# A nanobody against an Erythrobacteraceae chitooligosaccharide deacetylase

The site on this chitooligosaccharide deacetylase mixed small and aliphatic residues with charged side chains and exposed backbone. A binder had to cover the nonpolar patches while replacing the hydrogen bonds that water would otherwise supply. All structures and binding outcomes here came from computation, and none was measured.

Target: MRRVVLNLHGLGEPHDGVEADERPYWLSFEAFDALLSRIAASGEIGRYEWTFDDGNASDLVAARRLAELGIAARFFVLAGRLDQLHYLRRNDLAELRELGMTVGLHGRSHIDWRSCSRAQLIDETIAARAEIASAVGTPVEEVAIPFGAYDRRVLGWLRQCGFTRIHTSDGGALSDPAAPIWNRTSLRSDMAQAELEALLAGRWSPVQRLRQTLGTLHRRHIA

Starting nanobody: QVQLQESGGGLVQAGGSLRLSCAASGTISSLLGIGWYRQAPGKQREWVAGIRNDGIIKYADFVKGRFTISRDNAKNTVFLQMNSLKPEDTAVYYCNRLGWNFRPPRGPWGKGTQVTVSS

Co-folded model of the target and the binder:
């Protein structure tokens, strides 16, 4: 059975700093707990990989709840937002490590990497990676691309940087868990229940699958 | 869920050795780690050893260097090498996901593998 890589963002009420188009990616704590309890009780824990973007302060609450159930997760943080109000502190990264969680890179400032100069890209990836690794006390080997916005240049750059796992937001079930690129499905608070059920079951219509495949090929090979 | 299957138990004389296997079907990257647990007649299930996905290994105090936990990623299998066995080690041995702070998870549990150490 193919795995599904879940991508979450903040939990609770979005704070004033959250952009309007990002607010639907915040789930209530109740919705998160219900999803987590369902998966933990289902005998399907191993079918799901849990990831969180942006380094929101709620990530620590999520990590503690996941750890109580013996479930691993990946937390992709922004170097430029550590220690800021509503975001993880550097000391929180050590707690994530102690819980057995993985800390990964989400860049520095949450900007579109397709538009970055080389100097900006170095700052967003190599420099930010080093800062996060220093704070957490372990190597940072995985990266999640801001906005899921990549092209062939961005993807090639991340490979050159030596990231062993690159997380996209291309959707669909994970086709090859051994591959260095993992497609993820972002959860939204405004999803219809039937849509959520289909996502969790890894069931996408033939049209949706074709659209996703063509978009992925375009992003990886043409742009 | 990840399905875990215990094997390798048996009857052995005190001082002897056994090697238990925990074969995983499915991915273990979704779990914090794998633990070995045991339950003797009339006692509560207790943690024996654990190996986290990040490589951190811990043992219960009663192990006292007699047991070694290891992982073979190619076989997707976690082992418990048990040496210098004592009659007190007689129990059904289970593997499961590693619970928080190395405590036994609530479930689900497999059938386990019986280890019997004769004096």
């Amino acid at each position: 059975m193919r795995r599904v890589v879940l991508n979450l963002h903040g939990l609770g009420e979005p704070h004033d700093g959250v952009e309007a188009d990002e607010r639907p990616y915040w789930l209530s704590f109740e919705a998160f707990d219900a999803l987590l309890s369902r998966i933990a009780a289902s005998g399907e824990i191993g079918r799901y990989e849990w990831t969180f973007d942006d380094g929101n302060a709620s990530d620590l609450v999520a990590a503690r709840r996941l750890a109580e159930l013996g479930i691993a997760a990946r937390f992709f943080v922004l170097a430029g937002r550590l220690d800021q109000l509503h975001y993880l502190r550097r000391n929180d990264l050590a707690e994530l490590r102690e819980l057995g969680m993985t800390v990964g890179l989400h860049g520095r400032s949450h900007i579109d990497w397709r538009s970055c100069s080389r100097a900006q890209l170095i700052d967003e990836t190599i420099a930010a990676r080093a800062e996060i690794a220093s704070a957490v006390g372990t190597p940072v080997e995985e990266v999640a691309i801001p906005f899921g916005a990549y092209d062939r240049r961005v993807l090639g750059w991340l490979r050159q940087c030596g990231f062993t796992r690159i997380h996209t937001s291309d959707g669909g079930a994970l086709s090859d868990p051994a591959a260095p690129i993992w497609n993820r499905t972002s959860l939204r608070s405004d999803m219809a229940q039937a849509e959520l059920e289909a996502l969790l079951a890894g069931r996408w219509s033939p049209v949706q699958r074709l659209r996703q495949t063509l978009g992925t090929l375009h992003r990886r090979h043409i742009a | 869920q990840v399905q875990l299957q215990e094997s390798g138990g048996g009857l052995v004389q005190a001082g002897g050795s056994l090697r238990l296997s925990c074969a995983a079907s499915g991915t273990i990257s979704s779990l914090l780690g794998i633990g070995w647990y045991r339950q003797a007649p009339g006692k509560q299930r207790e943690w024996v050893a654990g190996i986290r996905n990040d490589g951190i290994i811990k043992y219960a105090d009663f192990v006292k260097g007699r047991f070694t936990i290891s992982r073979d990623n190619a076989k997707n299998t976690v082992f418990l090498q048990m040496n210098s066995l004592k009659p007190e080690d007689t129990a059904v041995y289970y593997c499961n996901r590693l619970g928080w702070n190395f405590r036994p998870p609530r479930g689900p549990w497999g059938k386990g593998t019986q280890v019997t150490v004769s004096s």

Numbering is sequential along each chain, with no antibody scheme applied. Target residues are marked as such, and all others are the nanobody's. Each step was made from the baseline, the best design up to that point.

## Step 1: T27R/S30R/R97M

T27 lay against target R3, and S30 shared a backbone hydrogen bond with target A72. R97 touched target I45 and bonded to the target L69 backbone. Predicted affinity fell far below the baseline, and no reliable pose emerged. Added positive charge near target R3 or the loss of R97's bond could have been responsible.

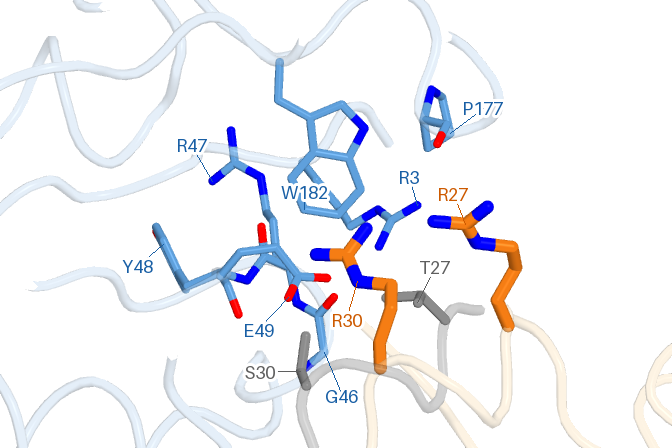
S30R and T27R laid onto the earlier pose near target R3 and E49, with old side chains gray, new ones orange and target residues blue. Throughout, dashed lines are the polar contacts of just the one model drawn; only those that persist from model to model count as bonds in the text.

## Step 2: G99V

G99, in CDR3, had no stable target contact. The variant was predicted to bind much more strongly and became the baseline. Valine rested against target E68, probably adding buried surface, and may also have limited the loop's flexibility.

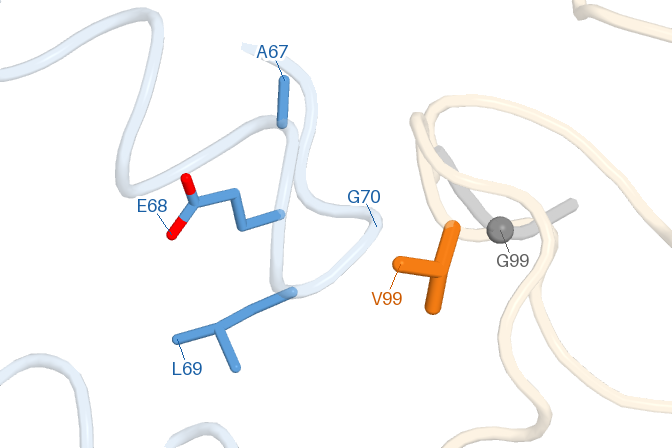
G99V beside target A67, E68, L69 and G70.

## Step 3: L31F/R97Y/G107S

L31 touched target I45, and G107 grazed target A40. R97 met target I45 and G70 and bonded to the target L69 backbone. With these changes, the binder was expected to underperform the baseline badly. F31 reached target I45 and G46, Y97 kept only target I45, and S107 made no lasting contact. Losing arginine's hydrogen bond was one plausible cause.

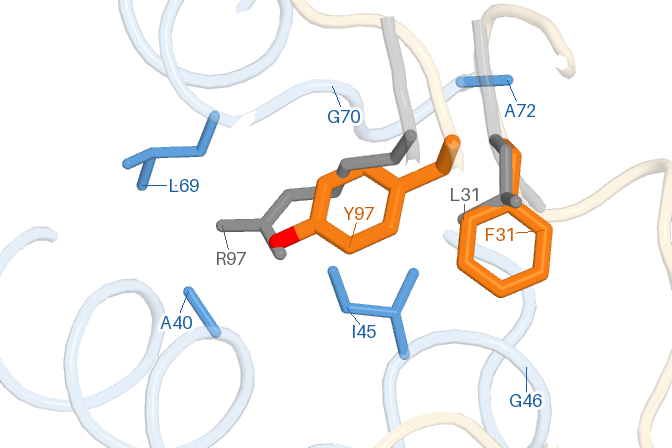
R97Y and L31F near target I45, G46, L69 and G70.

## Step 4: L32M

L32, in CDR1, sat among target A67, G70, I71, A72 and G100, with a backbone hydrogen bond to target G70. The change appeared highly detrimental to predicted binding, and the complex could not be modelled reliably. Methionine is also nonpolar, so its longer, unbranched shape was the likely problem.

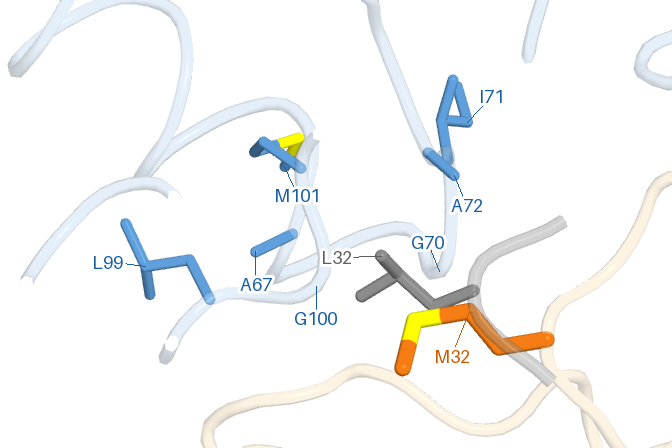
L32M among target A67, G70, I71, A72 and G100.

## Step 5: S29E/L32V/R97S

S29 hydrogen-bonded to target E49, L32 filled the patch around target I71, and R97 bonded to the target L69 backbone. Set against the baseline, predicted binding was far inferior, with no dependable pose. Glutamate may have repelled target E49, while the shorter residues at 32 and 97 may have left gaps.

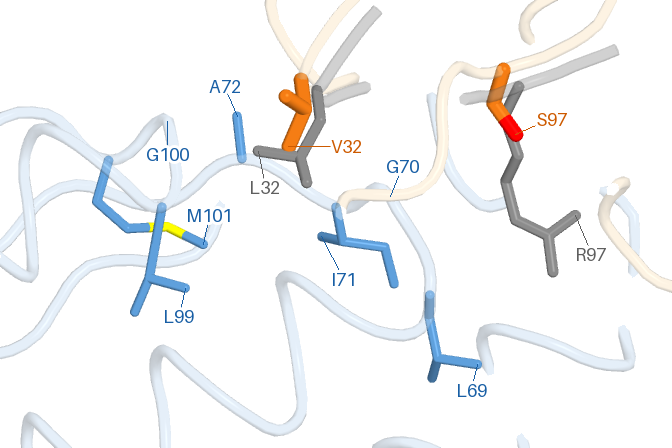
L32V and R97S near target L69, G70, I71 and A72.

## Step 6: L32M/L98M/R103N

L32 occupied its nonpolar patch, L98 brushed target G70, and R103 had no persistent partner. Computed affinity dropped sharply. M32 held only target G70, while M98 and N103 engaged no more than their predecessors. Given step 4, L32M could have accounted for the loss.

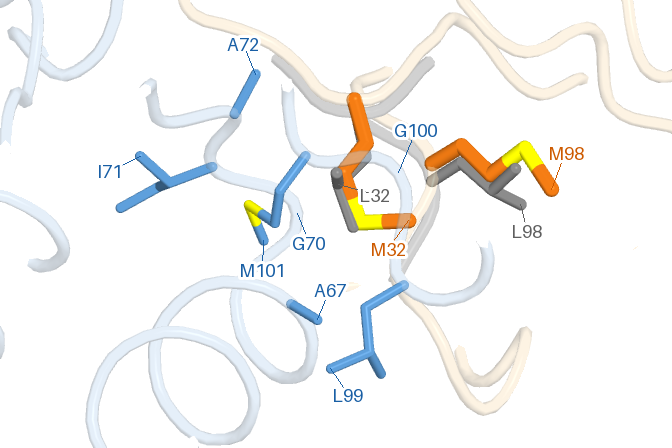
L32M and L98M near target A67, G70, I71 and G100.

## Step 7: S29G/L31R/L98Y

S29 bonded to target E49, L31 touched target I45, and L98 skimmed target G70. The variant was predicted to bind much less strongly than the baseline, and its placement was uncertain. Removing a hydroxyl and putting charge beside a nonpolar residue were both possible costs.

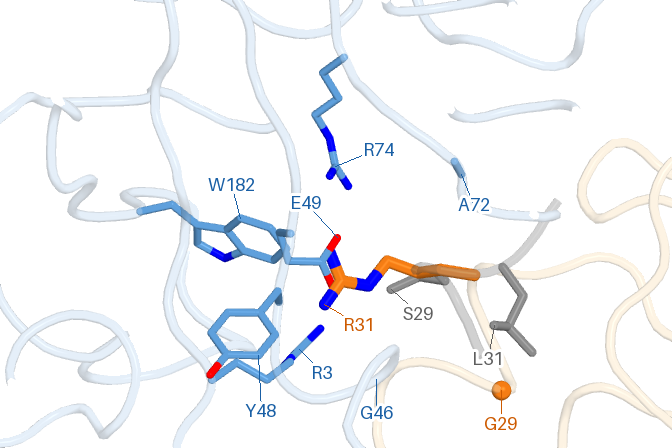
L31R and S29G laid onto the earlier pose near target R3, G46, E49 and A72.

## Step 8: L32W/L98D/R103Y

L32 nestled beside target I71 and A72, L98 lightly met target G70, and R103 lacked a regular contact. With this set included, the binder was expected to fall far short of the baseline. No trustworthy pose was found. Tryptophan may have been too bulky for leucine's space, though it was not tested alone.

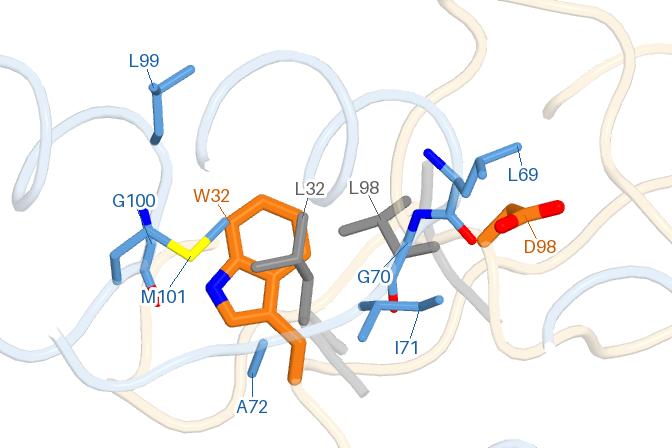
L32W and L98D laid onto the earlier pose near target G70, I71, A72 and G100.

## Step 9: R52Y/L98W/G107F

R52, in CDR2, hydrogen-bonded to the backbone of target R97 and E98. L98 and G107 just reached target G70 and A40, respectively. The changes appeared very harmful to predicted binding and left the pose unresolved. Tyrosine probably could not reproduce arginine's bonds, and three new rings may have crowded the interface.

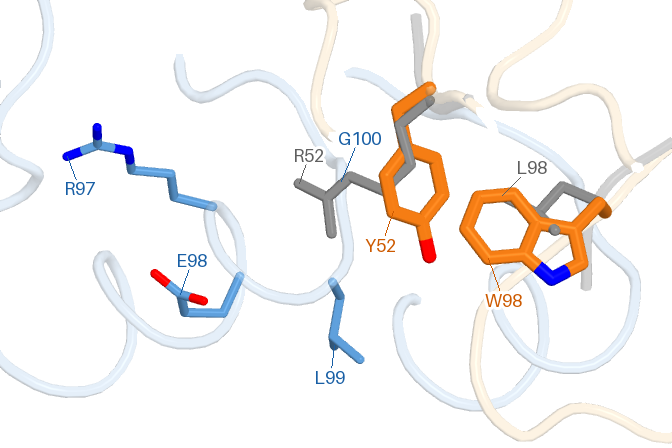
R52Y and L98W laid onto the earlier pose near target R97, E98, L99 and G100.

## Step 10: S29I/S30M/R97N

S29 bonded to target E49, S30 to the target A72 backbone, and R97 to the target L69 backbone. Modelled binding proved far inferior to the baseline, without a credible pose. Nonpolar side chains at 29 and 30 may have suited this polar edge poorly, and asparagine lacked arginine's reach.

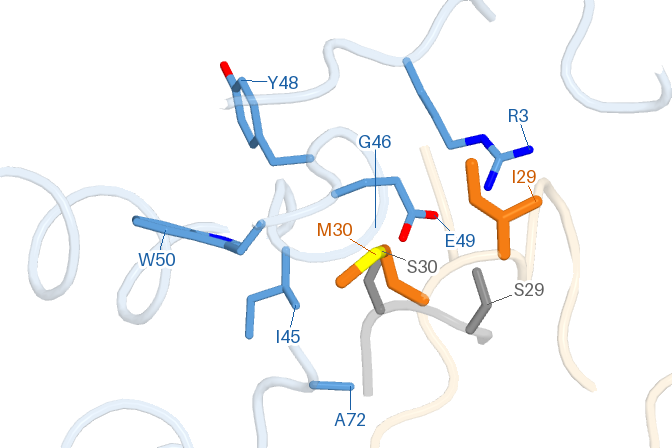
S30M and S29I laid onto the earlier pose near target G46, Y48, E49 and A72.

## Step 11: R106S

R106 made no consistent target contact. Predicted affinity was essentially retained, and the G99V baseline stayed. Serine found no partner either, although T27 gained contact with target G46. Position 106 seemed to lie outside the interface.

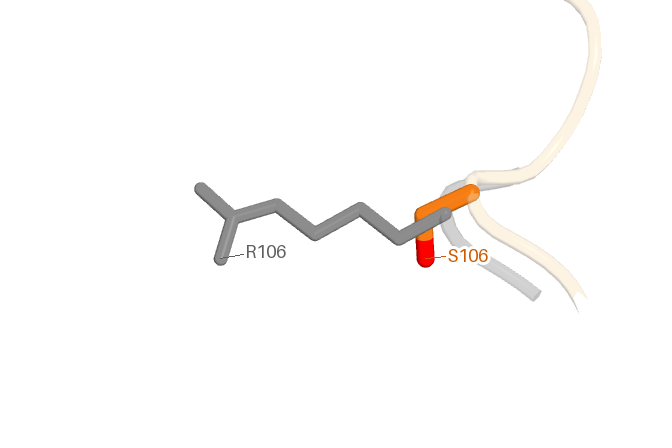
R106S, with no target residue close enough to be drawn.

## Step 12: S30N/L31I/V99A

S30 bonded to target A72 through its backbone, L31 touched target I45, and V99 met target E68. The variant was predicted to bind more strongly and became the baseline. N30 kept the backbone bond and added hydrogen bonds to the backbone of target I45, G46 and Y48. I31 and A99 made only light contacts, while N101 now reached target E68. Asparagine's amide, which both donates and accepts hydrogen bonds, was a plausible but unisolated source of the gain.

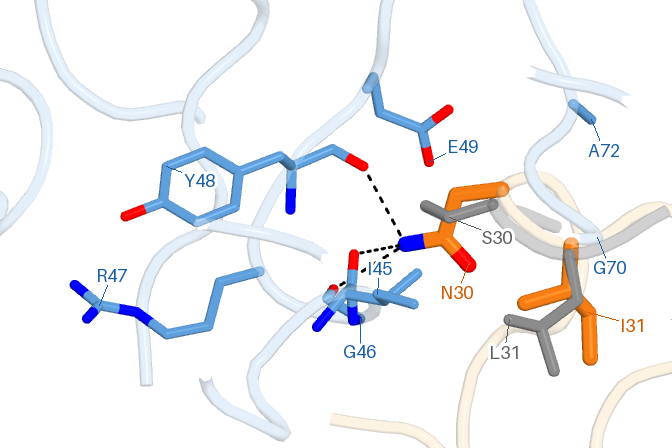
S30N and L31I near target I45, G46, Y48, E49 and A72.

## Step 13: I31L

I31 grazed target I45, G70, I71 and A72. With leucine restored, the binder was expected to track the baseline closely, and isoleucine was kept. L31 also made only faint contacts, and L32 lost its hold on target I71 and A72. This suggested that step 12 owed its gain to S30N, V99A or both.

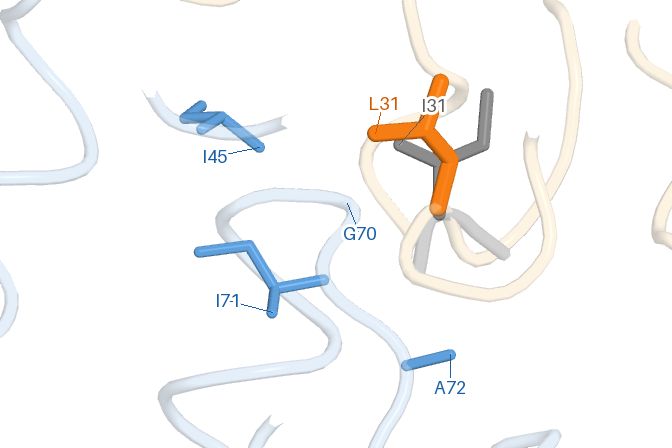
I31L beside target I45, G70, I71 and A72.

## Step 14: I31T/L32I/G107V

I31 lightly touched the stretch around target G70, L32 filled its patch and bonded to that glycine's backbone, and G107 brushed target A40. The combination appeared beneficial to predicted binding and became the baseline.

T31 stayed peripheral, I32 covered leucine's patch without the backbone bond, and V107 reached target I45. R97 shifted its backbone partner from target L69 to G70, A99 settled against target E68, and W100 bonded to the target E98 backbone. T27 left target R3, and N30 lost its bond to target G46. New nonpolar contact at 107 may have helped, but no change was isolated.

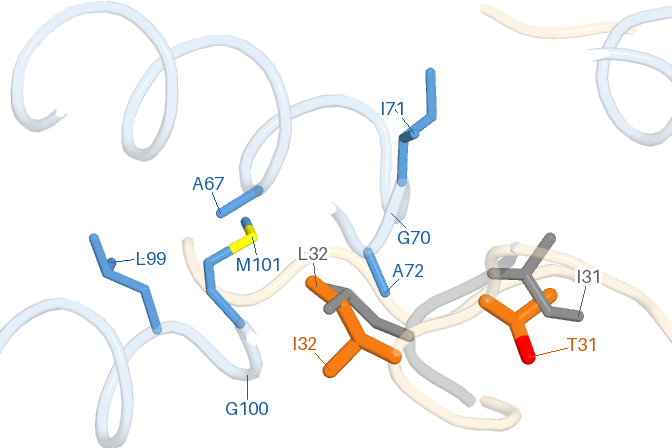
L32I and I31T near target A67, G70, I71, A72 and G100.

## Step 15: A99Q

A99 rested against target E68. Set against the baseline, the variant's computed binding was far inferior. Glutamine still touched target E68, but N101 no longer did, and W100 lost its bonds to the backbone of target A67 and E98. The longer polar side chain probably displaced its neighbours in the loop.

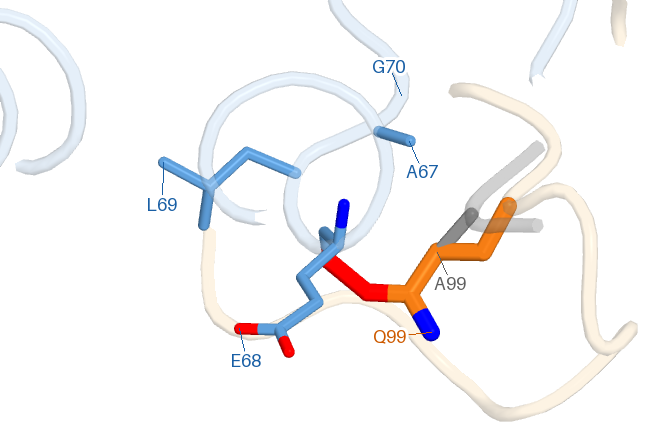
A99Q beside target A67, E68, L69 and G70.

## Step 16: W100Q

W100 lay against target L99 and bonded to the backbone of target A67 and E98. Predicted affinity diminished, so tryptophan stayed. Glutamine preserved those interactions, but N101 lost contact with target E68. The broad indole ring may have buried more surface or steadied the loop.

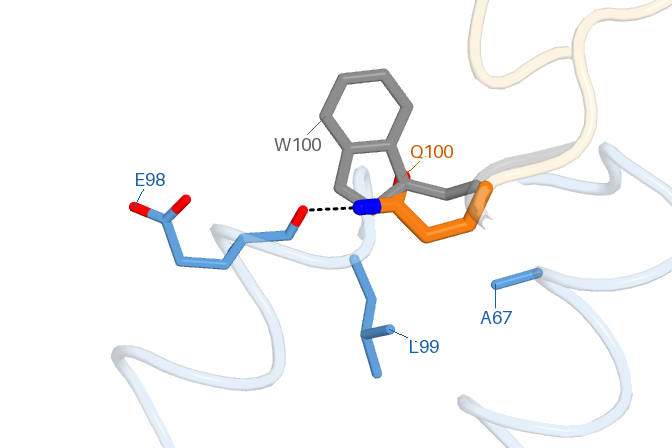
W100Q near target A67, E98 and L99.

## The resulting design

The best design came from step 14 and differed from the start by S30N/L31T/L32I/G99A/G107V. It was predicted to bind far more strongly than the start, with a confidently modelled interface.

Final nanobody: QVQLQESGGGLVQAGGSLRLSCAASGTISNTIGIGWYRQAPGKQREWVAGIRNDGIIKYADFVKGRFTISRDNAKNTVFLQMNSLKPEDTAVYYCNRLAWNFRPPRVPWGKGTQVTVSS

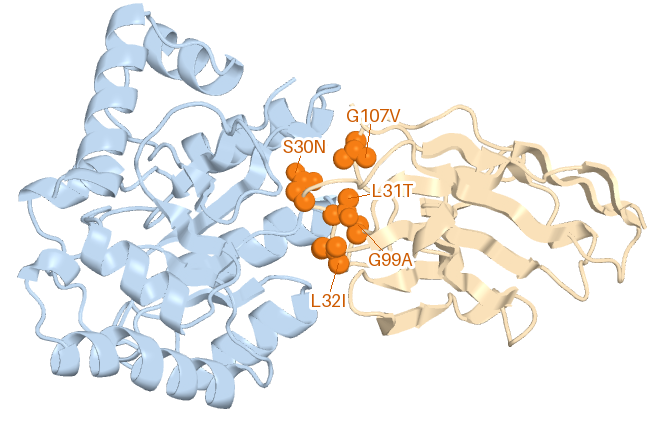
The final complex, with the target pale blue, the binder pale orange and side chains that differ from the start as orange spheres.

## What this target wants

The predictions favored compact nonpolar contacts surrounded by hydrogen bonds to the target's backbone. Position 32 suited leucine or isoleucine against target A67, G70–A72 and G100. Position 99 suited alanine or valine beside target E68, and position 100 did better with tryptophan than glutamine. V107 and P108 covered target I45 and A41 in the final model.

The polar anchors were S29 and N30 along target I45–Y48, R52 at target R97 and E98, and R97 at target G70. Every variant replacing S29 or either arginine fared much worse, though always alongside other changes. Position 31 accepted leucine, isoleucine or threonine, and position 106 tolerated serine.

The clearest things to avoid were methionine at 32 and glycine or glutamine at 99. Combined changes also argued, less directly, against bulky or charged replacements at positions 29–32 and 98.